Sequence variants of a minibinder against Staphylococcus aureus MW0989

The target is the UPF0637 protein MW0989 from Staphylococcus aureus. Its site is a largely helical surface with adjoining loops, mixing acidic, aromatic and small polar side chains.

Target sequence: MTKYTFKPKDFKAFNVEGLDARMEALNEYIRPQLHELGEYFSDFFTSQTGETFYPHVAKHARRSVNPPKDTWVAFATNKRGYKMLPHFQIGMFEDQLFVMFGIMHEAKDKATRAKVFERNFKAIQQLPDDYRVCLDHMKPDKPFIKDLTDDDLKEAIQRAINVKKGEFFIARAITPQDKRLKSDKAFIAFLEETFDQFLPFYSA

Starting binder, 92 residues: MLEVRYNHGGLNVRARVVGNFIVFLINGYRKRLELSPKQYRKLFSDEEEARELLAPQLRYALRRLELERGIRFDGRRGLRPEHVEVEITPER

Backbone model:
């Protein structure tokens, strides 16, 4: 049994009909690994940054009707919440495992904080070819950075700075069948490699 | 020069900085972690700041060894900065 990674069948929890039934499936097949990843990467981020990081596993407690389409663990330096801060995430949609770092539209001082991406525009463009942006955390859509023109990327960053609902994350995404999900070692290596690429933007 | 000891919860740990790495020796296992320039400066600033950085670094080193070697360190959970013994001496 794996401690950290997910099998393709675990993603099928998102196919379970009904709020209560889907939450039961998520609690059985996905949330245990999210808690373990929370423990591991809290120690990783704290070690790498020297600031205490806390894990935040999605609870979906406010849902009363619609079953969740995604779930995640987030990492930030506040024990009680993460959305107002720059944060890292490991998460899933039905057909996607995603990893991201950025500034959510709910961020405190969002305009000021999102400017880190403006200041580091060239560094974003220099990320490896399989790195993406996420402009709406509620959707799986994550365009590749390499496919964005300078104007596309500039507009995305300006939206995060200037528009109330704007947000910006750098991201990576893989399918449930990706070979890097086949073992805990491969999955942790993938995640650490990805977060090592994101960390300069947190420190900047 | 930084000298580190931790003897608690069944963990016998020594650490030293070598170049831009911190090298932990944990119950006979060796694990090194790379230090950023900021982390390097913090380790040599004062003993309290060093302990606050070393504790999470040691915890992470333990997690790496657990993953890489398939072993378990029960004492990882009880790891506290105040139990880390640190001595900083001037460079020779």
């Amino acid at each position: 049994m794996t401690k950290y990674t997910f099998k393709p069948k675990d993603f099928k929890a998102f196919n379970v009909e009904g709020l209560d039934a889907r939450m039961e499936a998520l609690n059985e097949y996905i949330r245990p690994q999210l808690h373990e990843l929370g423990e591991y990467f809290s120690d990783f981020f704290t070690s790498q940054t020297g600031e205490t990081f806390y894990p935040h596993v999605a609870k979906h407690a406010r849902r009363s009707v619609n079953p969740p389409k995604d779930t995640w663990v987030a990492f930030a330096t506040n024990k009680r919440g993460y959305k107002m801060l720059p944060h890292f995430q490991i998460g899933m949609f039905e057909d996607q495992l995603f990893v991201m770092f950025g500034i959510m539209h709910e961020a405190k001082d969002k305009a000021t904080r999102a400017k880190v991406f403006e200041r580091n525009f060239k560094a974003i463009q220099q990320l490896p070819d399989d790195y993406r942006v996420c402009l709406d955390h509620m959707k799986p859509d994550k365009p590749f950075i390499k496919d964005l023109t300078d104007d596309d990327l500039k507009e995305a960053i300006q939206r995060a700075i200037n528009v109330k609902k704007g947000e910006f994350f750098i991201a990576r995404a893989i399918t449930p069948q990706d070979k890097r999900l086949k073992s805990d070692k491969a999955f942790i290596a993938f995640l650490e490699e990805t977060f090592d690429q994101f960390l300069p933007f947190y420190s900047a | 020069m930084l000298e580190v000891r931790y003897n608690h919860g069944g963990l016998n740990v020594r650490a030293r900085v070598v170049g831009n790495f911190i090298v932990f020796l944990i119950n006979g296992y060796r694990k090194r972690l790379e230090l950023s320039p900021k982390q390097y400066r913090k380790l040599f600033s004062d003993e309290e700041e060093a302990r606050e950085l070393l504790a999470p670094q040691l915890r992470y080193a333990l997690r790496r060894l657990e993953l890489e070697r398939g072993i378990r360190f029960d004492g990882r959970r009880g790891l506290r900065p105040e139990h880390v013994e640190v001595e900083i001496t001037p460079e020779r």

All structures and binding changes here come from a computational model that rates predicted interfaces, and none is measured. Each mutant is built on the running best and compared with it.

1. Q to A at position 39 and Q to M at position 57 together are predicted to strengthen binding greatly. In binder helix 1, Q39 hydrogen bonds to the backbone of target S47 and Q48, whereas alanine only grazes that stretch. In helix 2, M57 rests against target S47, which glutamine hardly reached. Binder S36 gains a hydrogen bond to the target Q48 backbone, and binder K38 a salt bridge to target E51. A smaller residue 39 may let these neighbors settle closer, though neither swap is tested alone. This mutant becomes the running best.

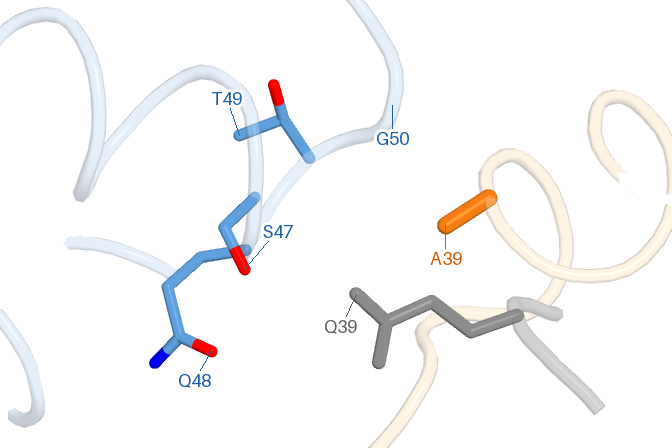
Q to A at position 39 near target S47, Q48, T49 and G50, with the old side chain gray, the new one orange and target residues blue. These views use one predicted model apiece and draw its polar contacts as dashes; the text goes by what most predictions agree on, which may be fewer bonds.

2. With K to R at position 42, predicted binding is slightly improved. This helix 1 residue keeps its hydrogen bond to the target G50 backbone and trades packing against G50 for a hydrogen bond to target T52. The branched guanidinium group plausibly spans this loop better than the lysine amine. R42 is carried forward.

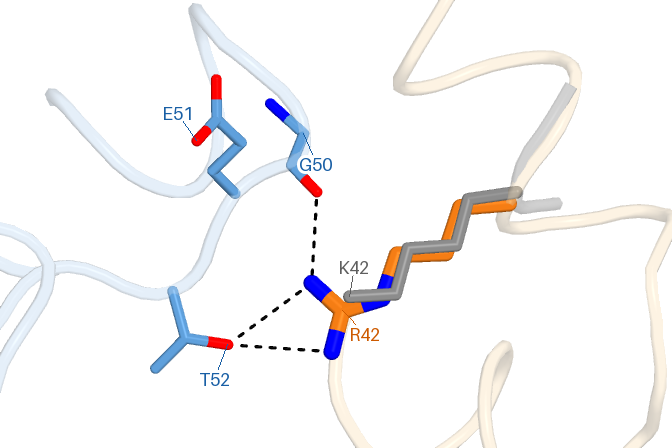
K to R at position 42, with target G50, E51 and T52.

3. Swapping I to V at position 71 and R to K at position 77 leaves predicted binding essentially unchanged. Both are loop positions, and residue 71 has no lasting target contact in either form. Lysine drops the salt bridge from binder R77 to target E36, while binder Y60 and R64 gain packing against target E192. Neither swap is kept.

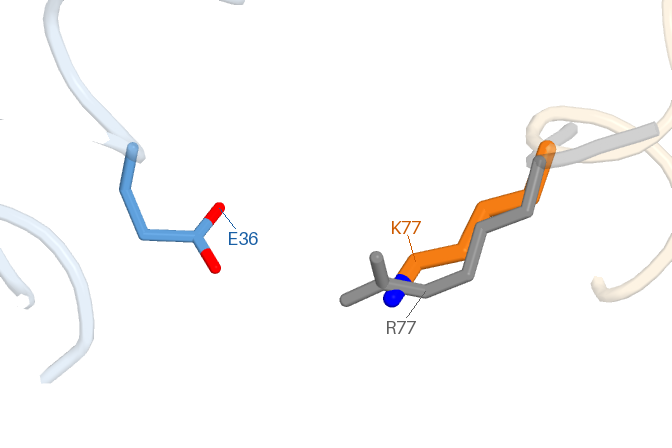
R to K at position 77, with target E36.

4. R to K at position 77, on its own, ranks about level with the running best. The salt bridge to target E36 again disappears, as does the contact of binder L53 with target G50. This ion pair seems to contribute little, as is common where water competes for charged groups. The running best retains arginine.

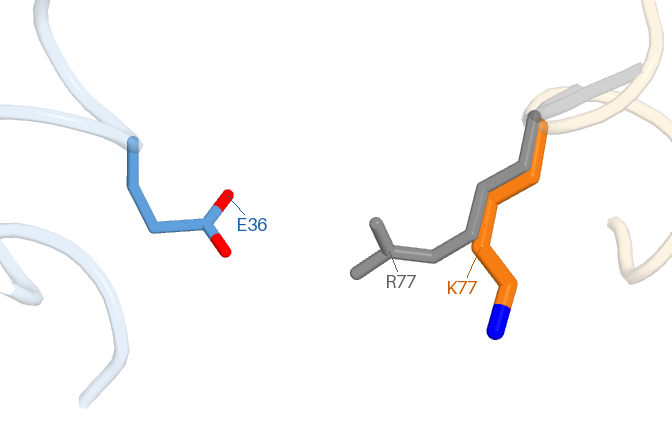
The R to K swap at position 77 beside target E36.

5. P to H at position 56 with Y to H at position 60 is computed to be neutral. In helix 2, H56 still lies against target T46 and now hydrogen bonds to target D43. H60 covers target Y40, D43 and F44 as tyrosine does and reaches S47, but lacks the hydrogen bond to target E192. Gains and losses may balance, and the mutant is set aside.

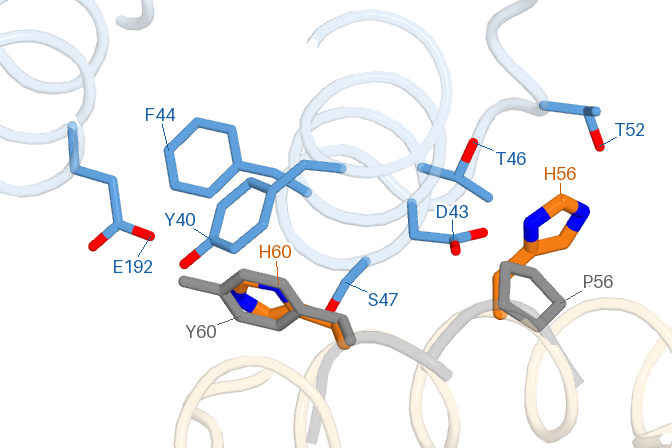
Y to H at position 60 and P to H at position 56, with target residues including Y40, D43, F44, T46 and E192.

6. After R to Q at position 76 and R to H at position 77, the modelled interaction is about as strong as before. The binder loop sheds a like-charge approach between R76 and target K3, along with the salt bridge from R77 to target E36. Losing a repulsion may offset losing an attraction, or both may be minor. The running best stands.

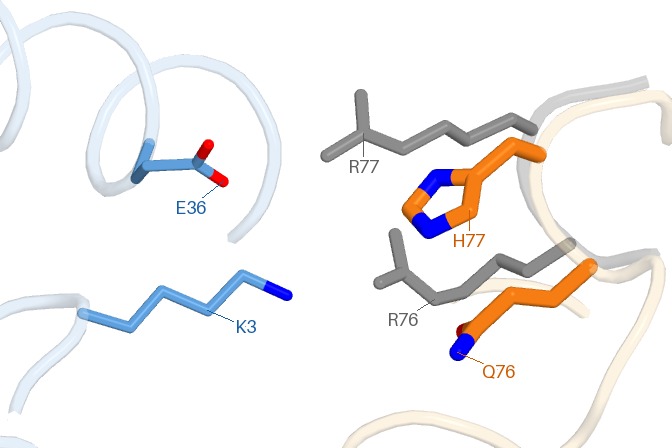
R to Q at position 76 and R to H at position 77, with target K3 and E36.

7. R to E at position 32 makes no appreciable difference to predicted binding. Neither side chain engages the target from this spot in strand 4, which probably explains why even a charge reversal is tolerated. The swap is not retained.

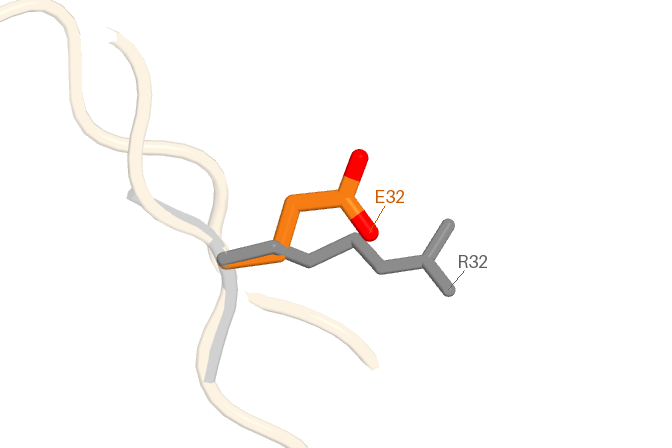
R to E at position 32, with no target residue near enough to draw.

8. The mutant with R to V at position 64 and E to D at position 68 ranks about the same. In helix 2, valine cannot reproduce the hydrogen bond from R64 to target Y40 or its salt bridge to target E192. Residue 68 only skims target K185 either way. Binder L67 shifts from target Y40 to D184 and K185. The polar contacts of R64 appear dispensable here, and the running best is unchanged.

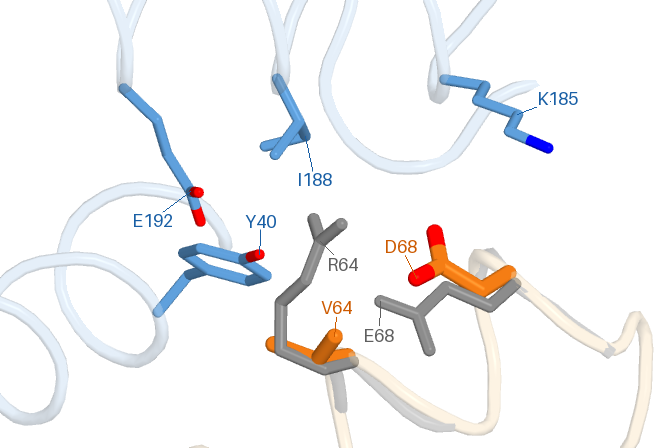
R to V at position 64 and E to D at position 68, with target Y40, K185, I188 and E192.

9. R to Q at position 42 plus Y to M at position 60 is computed to be strongly unfavorable. The shorter, neutral Q42 loses the hydrogen bonds to target G50 and T52, and binder K38 and L53 lose packing on the same target loop. M60 still covers target Y40, D43 and F44 but gives up the hydrogen bond to E192. A looser hold on the loop is a plausible cause, though the swaps cannot be separated. Both are dropped.

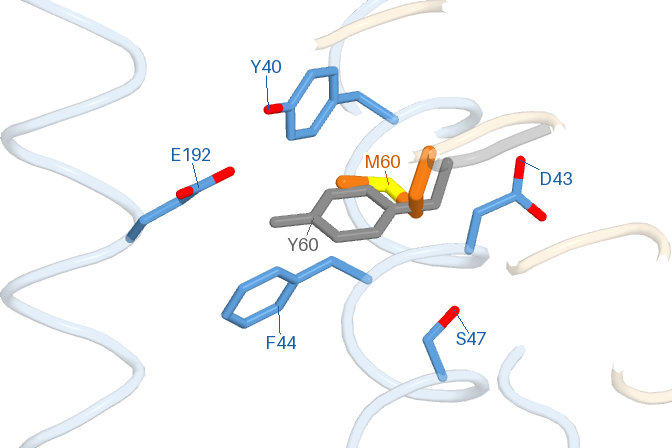
Y to M at position 60, with target Y40, D43, F44, S47 and E192.

10. With M to Y at position 57, the modelled interaction gets much weaker. Tyrosine stays against target S47 and even adds a hydrogen bond to its backbone. However, binder S36 loses its bond to target Q48, and binder L53 comes away from target T46. The rigid, bulky ring may disturb a close fit that flexible methionine accommodates, so M57 stays.

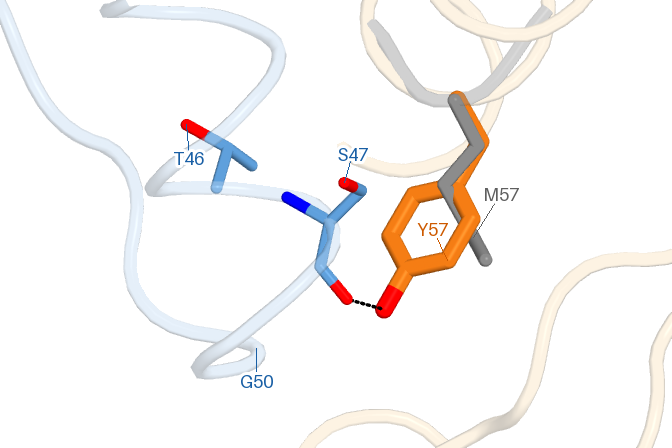
M to Y at position 57, with target T46, S47 and G50.

11. M to Q at position 57 and R to V at position 76 leave predicted binding about where it was. Glutamine now sits against target S47 much as methionine does, and valine removes the positive charge near target K3. This hints that A39 matters more than M57 in the first mutant, although V76 could mask a cost. The binder S36 hydrogen bond is lost here too, so its loss alone is unlikely to explain the Y57 result. Neither swap is adopted.

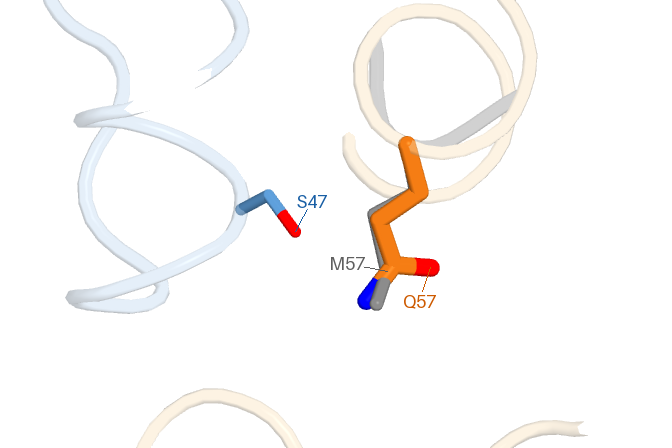
M to Q at position 57, with target S47.

12. L to H at position 33 with Y to Q at position 60 ranks on a par with the running best. From strand 4, H33 meets target S47 and hydrogen bonds to its backbone, where leucine made only glancing contact. Q60 stays on target Y40, D43 and F44 without bonding to E192, and binder R63 loses its salt bridge to target E39. The new strand contact may compensate, but the mutant is not carried forward.

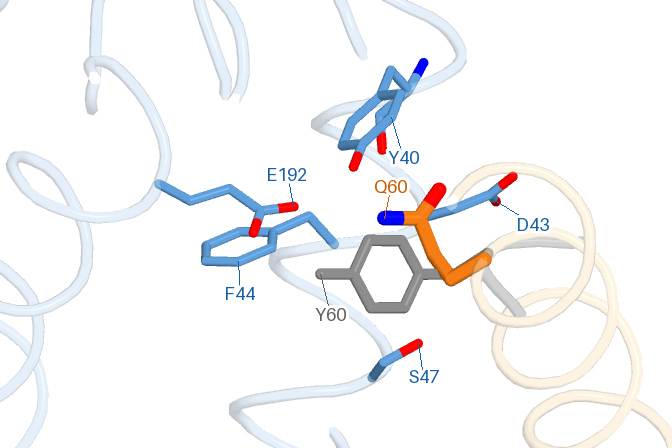
Y to Q at position 60, with target Y40, D43, F44, S47 and E192.

13. For P to Y at position 56 and R to N at position 64, the computed effect is negligible. Y56 keeps contact with target T46 and exchanges D43 for T52. N64 still hydrogen bonds to target Y40 and replaces the E192 salt bridge with a hydrogen bond. Binder K38 loses its ion pair with target E51. Position 56 seems to have room for a ring, unlike position 57. The running best holds.

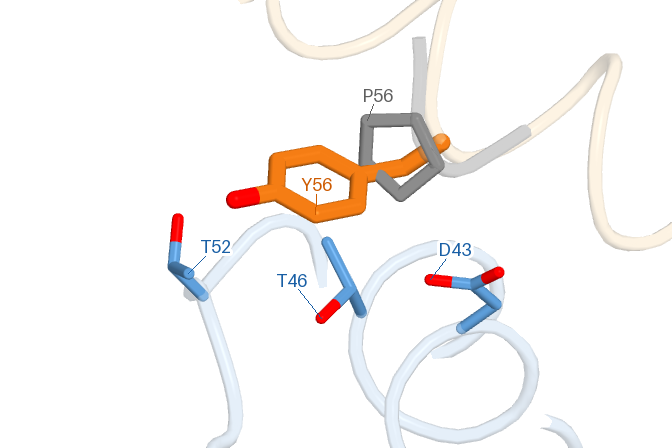
P to Y at position 56, with target D43, T46 and T52.

14. S to T at position 36 together with R to H at position 64 is predicted to weaken binding slightly. In its binder loop, T36 loses serine's hydrogen bond to the target Q48 backbone, perhaps because the added methyl group reorients the hydroxyl. H64 only brushes target Y40 and E192, to which arginine bonded. The tolerance of valine and asparagine at 64 points toward threonine as the cause, without isolating it. Both swaps are discarded.

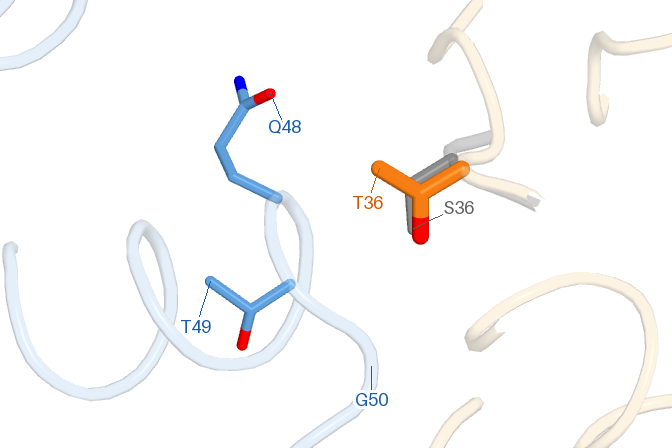
S to T at position 36, with target Q48, T49 and G50.

15. The mutant with L to A at position 62 and R to I at position 76 ranks slightly better. Residue 62 in helix 2 has no stable target contact before or after. I76 removes the like charge near target K3. Binder Y60 and R64 gain packing against target E192, although R64 loses its bond to target Y40. Relief of repulsion may help, but earlier mutants lacking R76 are neutral, so the contacts do not settle the cause. Both swaps enter the running best.

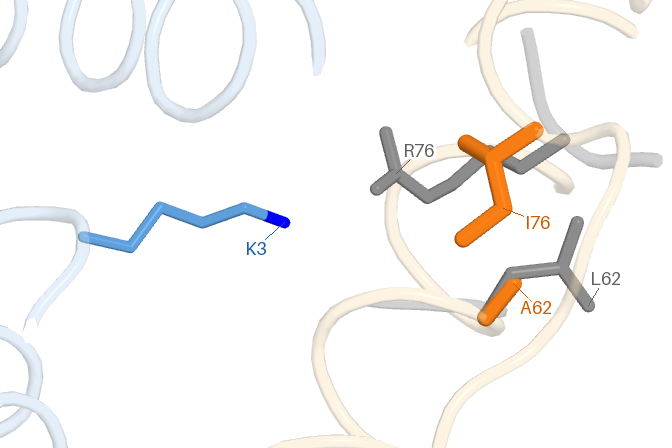
R to I at position 76 and L to A at position 62, with target K3.

16. K to L at position 31 is computed to be neutral. This strand 4 position makes no persistent target contact with either side chain. Elsewhere, binder L67 gains contact with target Y4 and binder R64 loses its salt bridge to target E192, again suggesting that this pair is not essential. K31 remains.

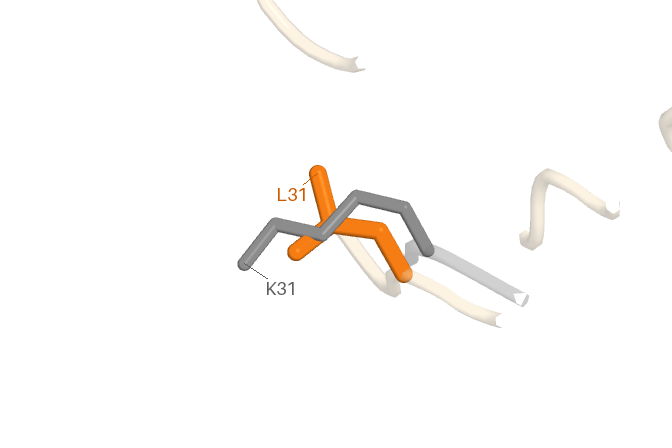
K to L at position 31, with no target residue close enough to show.

17. With R to W at position 42 and R to K at position 77, predicted binding is effectively unchanged. Tryptophan gives up the hydrogen bonds to target G50 and T52 and instead lies across target T46, G50 and E51. K77 preserves the salt bridges that R77 now makes to target E36 and E39. Broad packing on the target loop can apparently stand in for hydrogen bonding. The running best keeps both arginines.

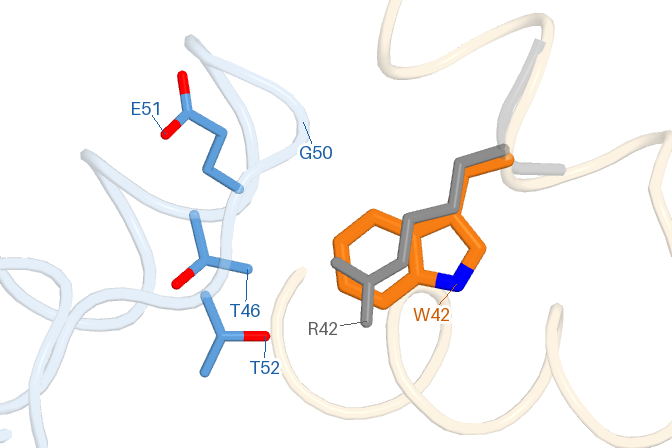
R to W at position 42, with target T46, G50, E51 and T52.

18. A to I at position 39 and Y to Q at position 60 reduce predicted binding. Like alanine, I39 makes only marginal contact with the target stretch from S47 to G50. Binder S36 loses its bond to target Q48, and binder K38 leaves target E51 for the T49 backbone. Q60 loses tyrosine's packing and hydrogen bond with target E192. Because Q60 is tolerated alongside H33, crowding by the branched isoleucine is a reasonable suspect, though Q60 may share the cost. Neither swap is kept.

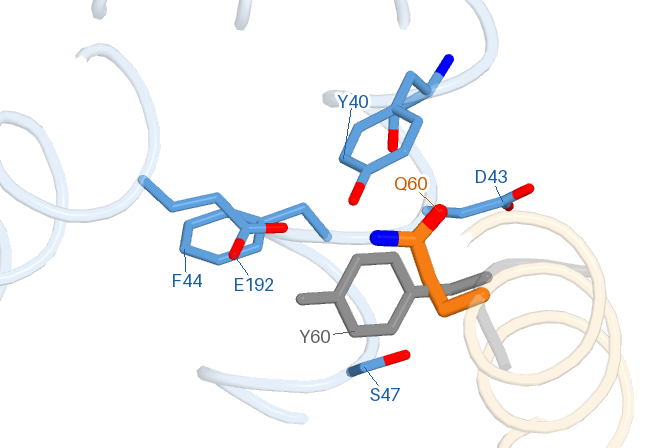
The Y to Q swap at position 60 among target Y40, D43, F44, S47 and E192.

The overall best is mutant 15, which ranks far better than the start and has a confidently predicted interface. It carries Q to A at position 39, K to R at position 42, Q to M at position 57, L to A at position 62 and R to I at position 76.

Final binder: MLEVRYNHGGLNVRARVVGNFIVFLINGYRKRLELSPKAYRRLFSDEEEARELLAPMLRYAARRLELERGIRFDGIRGLRPEHVEVEITPER

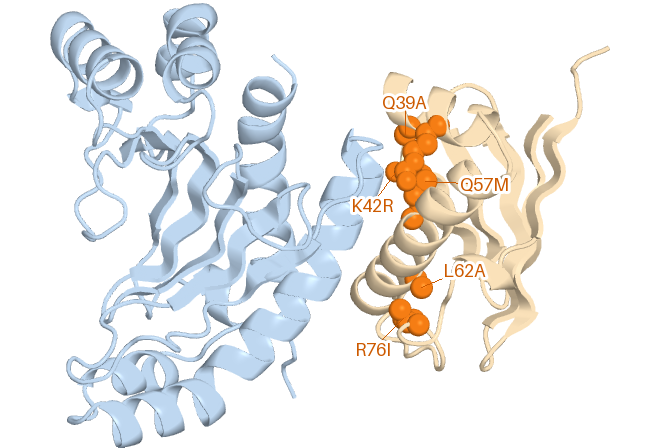
The whole final complex, with the target pale blue, the binder pale orange and side chains that differ from the start as orange spheres.

The predictions favor a close fit around the target segment from T46 to T52, where a helix runs into a loop. On the binder, this suggests a small residue at 39, serine at 36 to reach the target Q48 backbone, and lysine at 38 facing target E51. Position 42 suits a long side chain, either arginine for hydrogen bonding or tryptophan for packing. Position 57 suits a flexible, unbranched one such as methionine or glutamine.

Binder helix 2 carries most of the remaining interface. L53 and P56 rest on target T46, Y60 covers target Y40, D43 and F44 while bonding to E192, and L67 adds nonpolar contact around target Y40 and I188. Binder R59, R63 and R64, with R77 from a loop, meet the target's acidic residues, although the salt bridges from 64 and 77 appear individually expendable. An uncharged residue at 76 avoids the like charge of target K3, with an uncertain predicted benefit.

The clearest swap to avoid is tyrosine at 57, despite its extra hydrogen bond. The predictions also disfavor binder Q42 with M60, I39 with Q60 and, slightly, T36 with H64. Each of these mutants gives up contacts with the target's T46 to T52 segment, which appears to be the part of the site most sensitive to side-chain size and shape.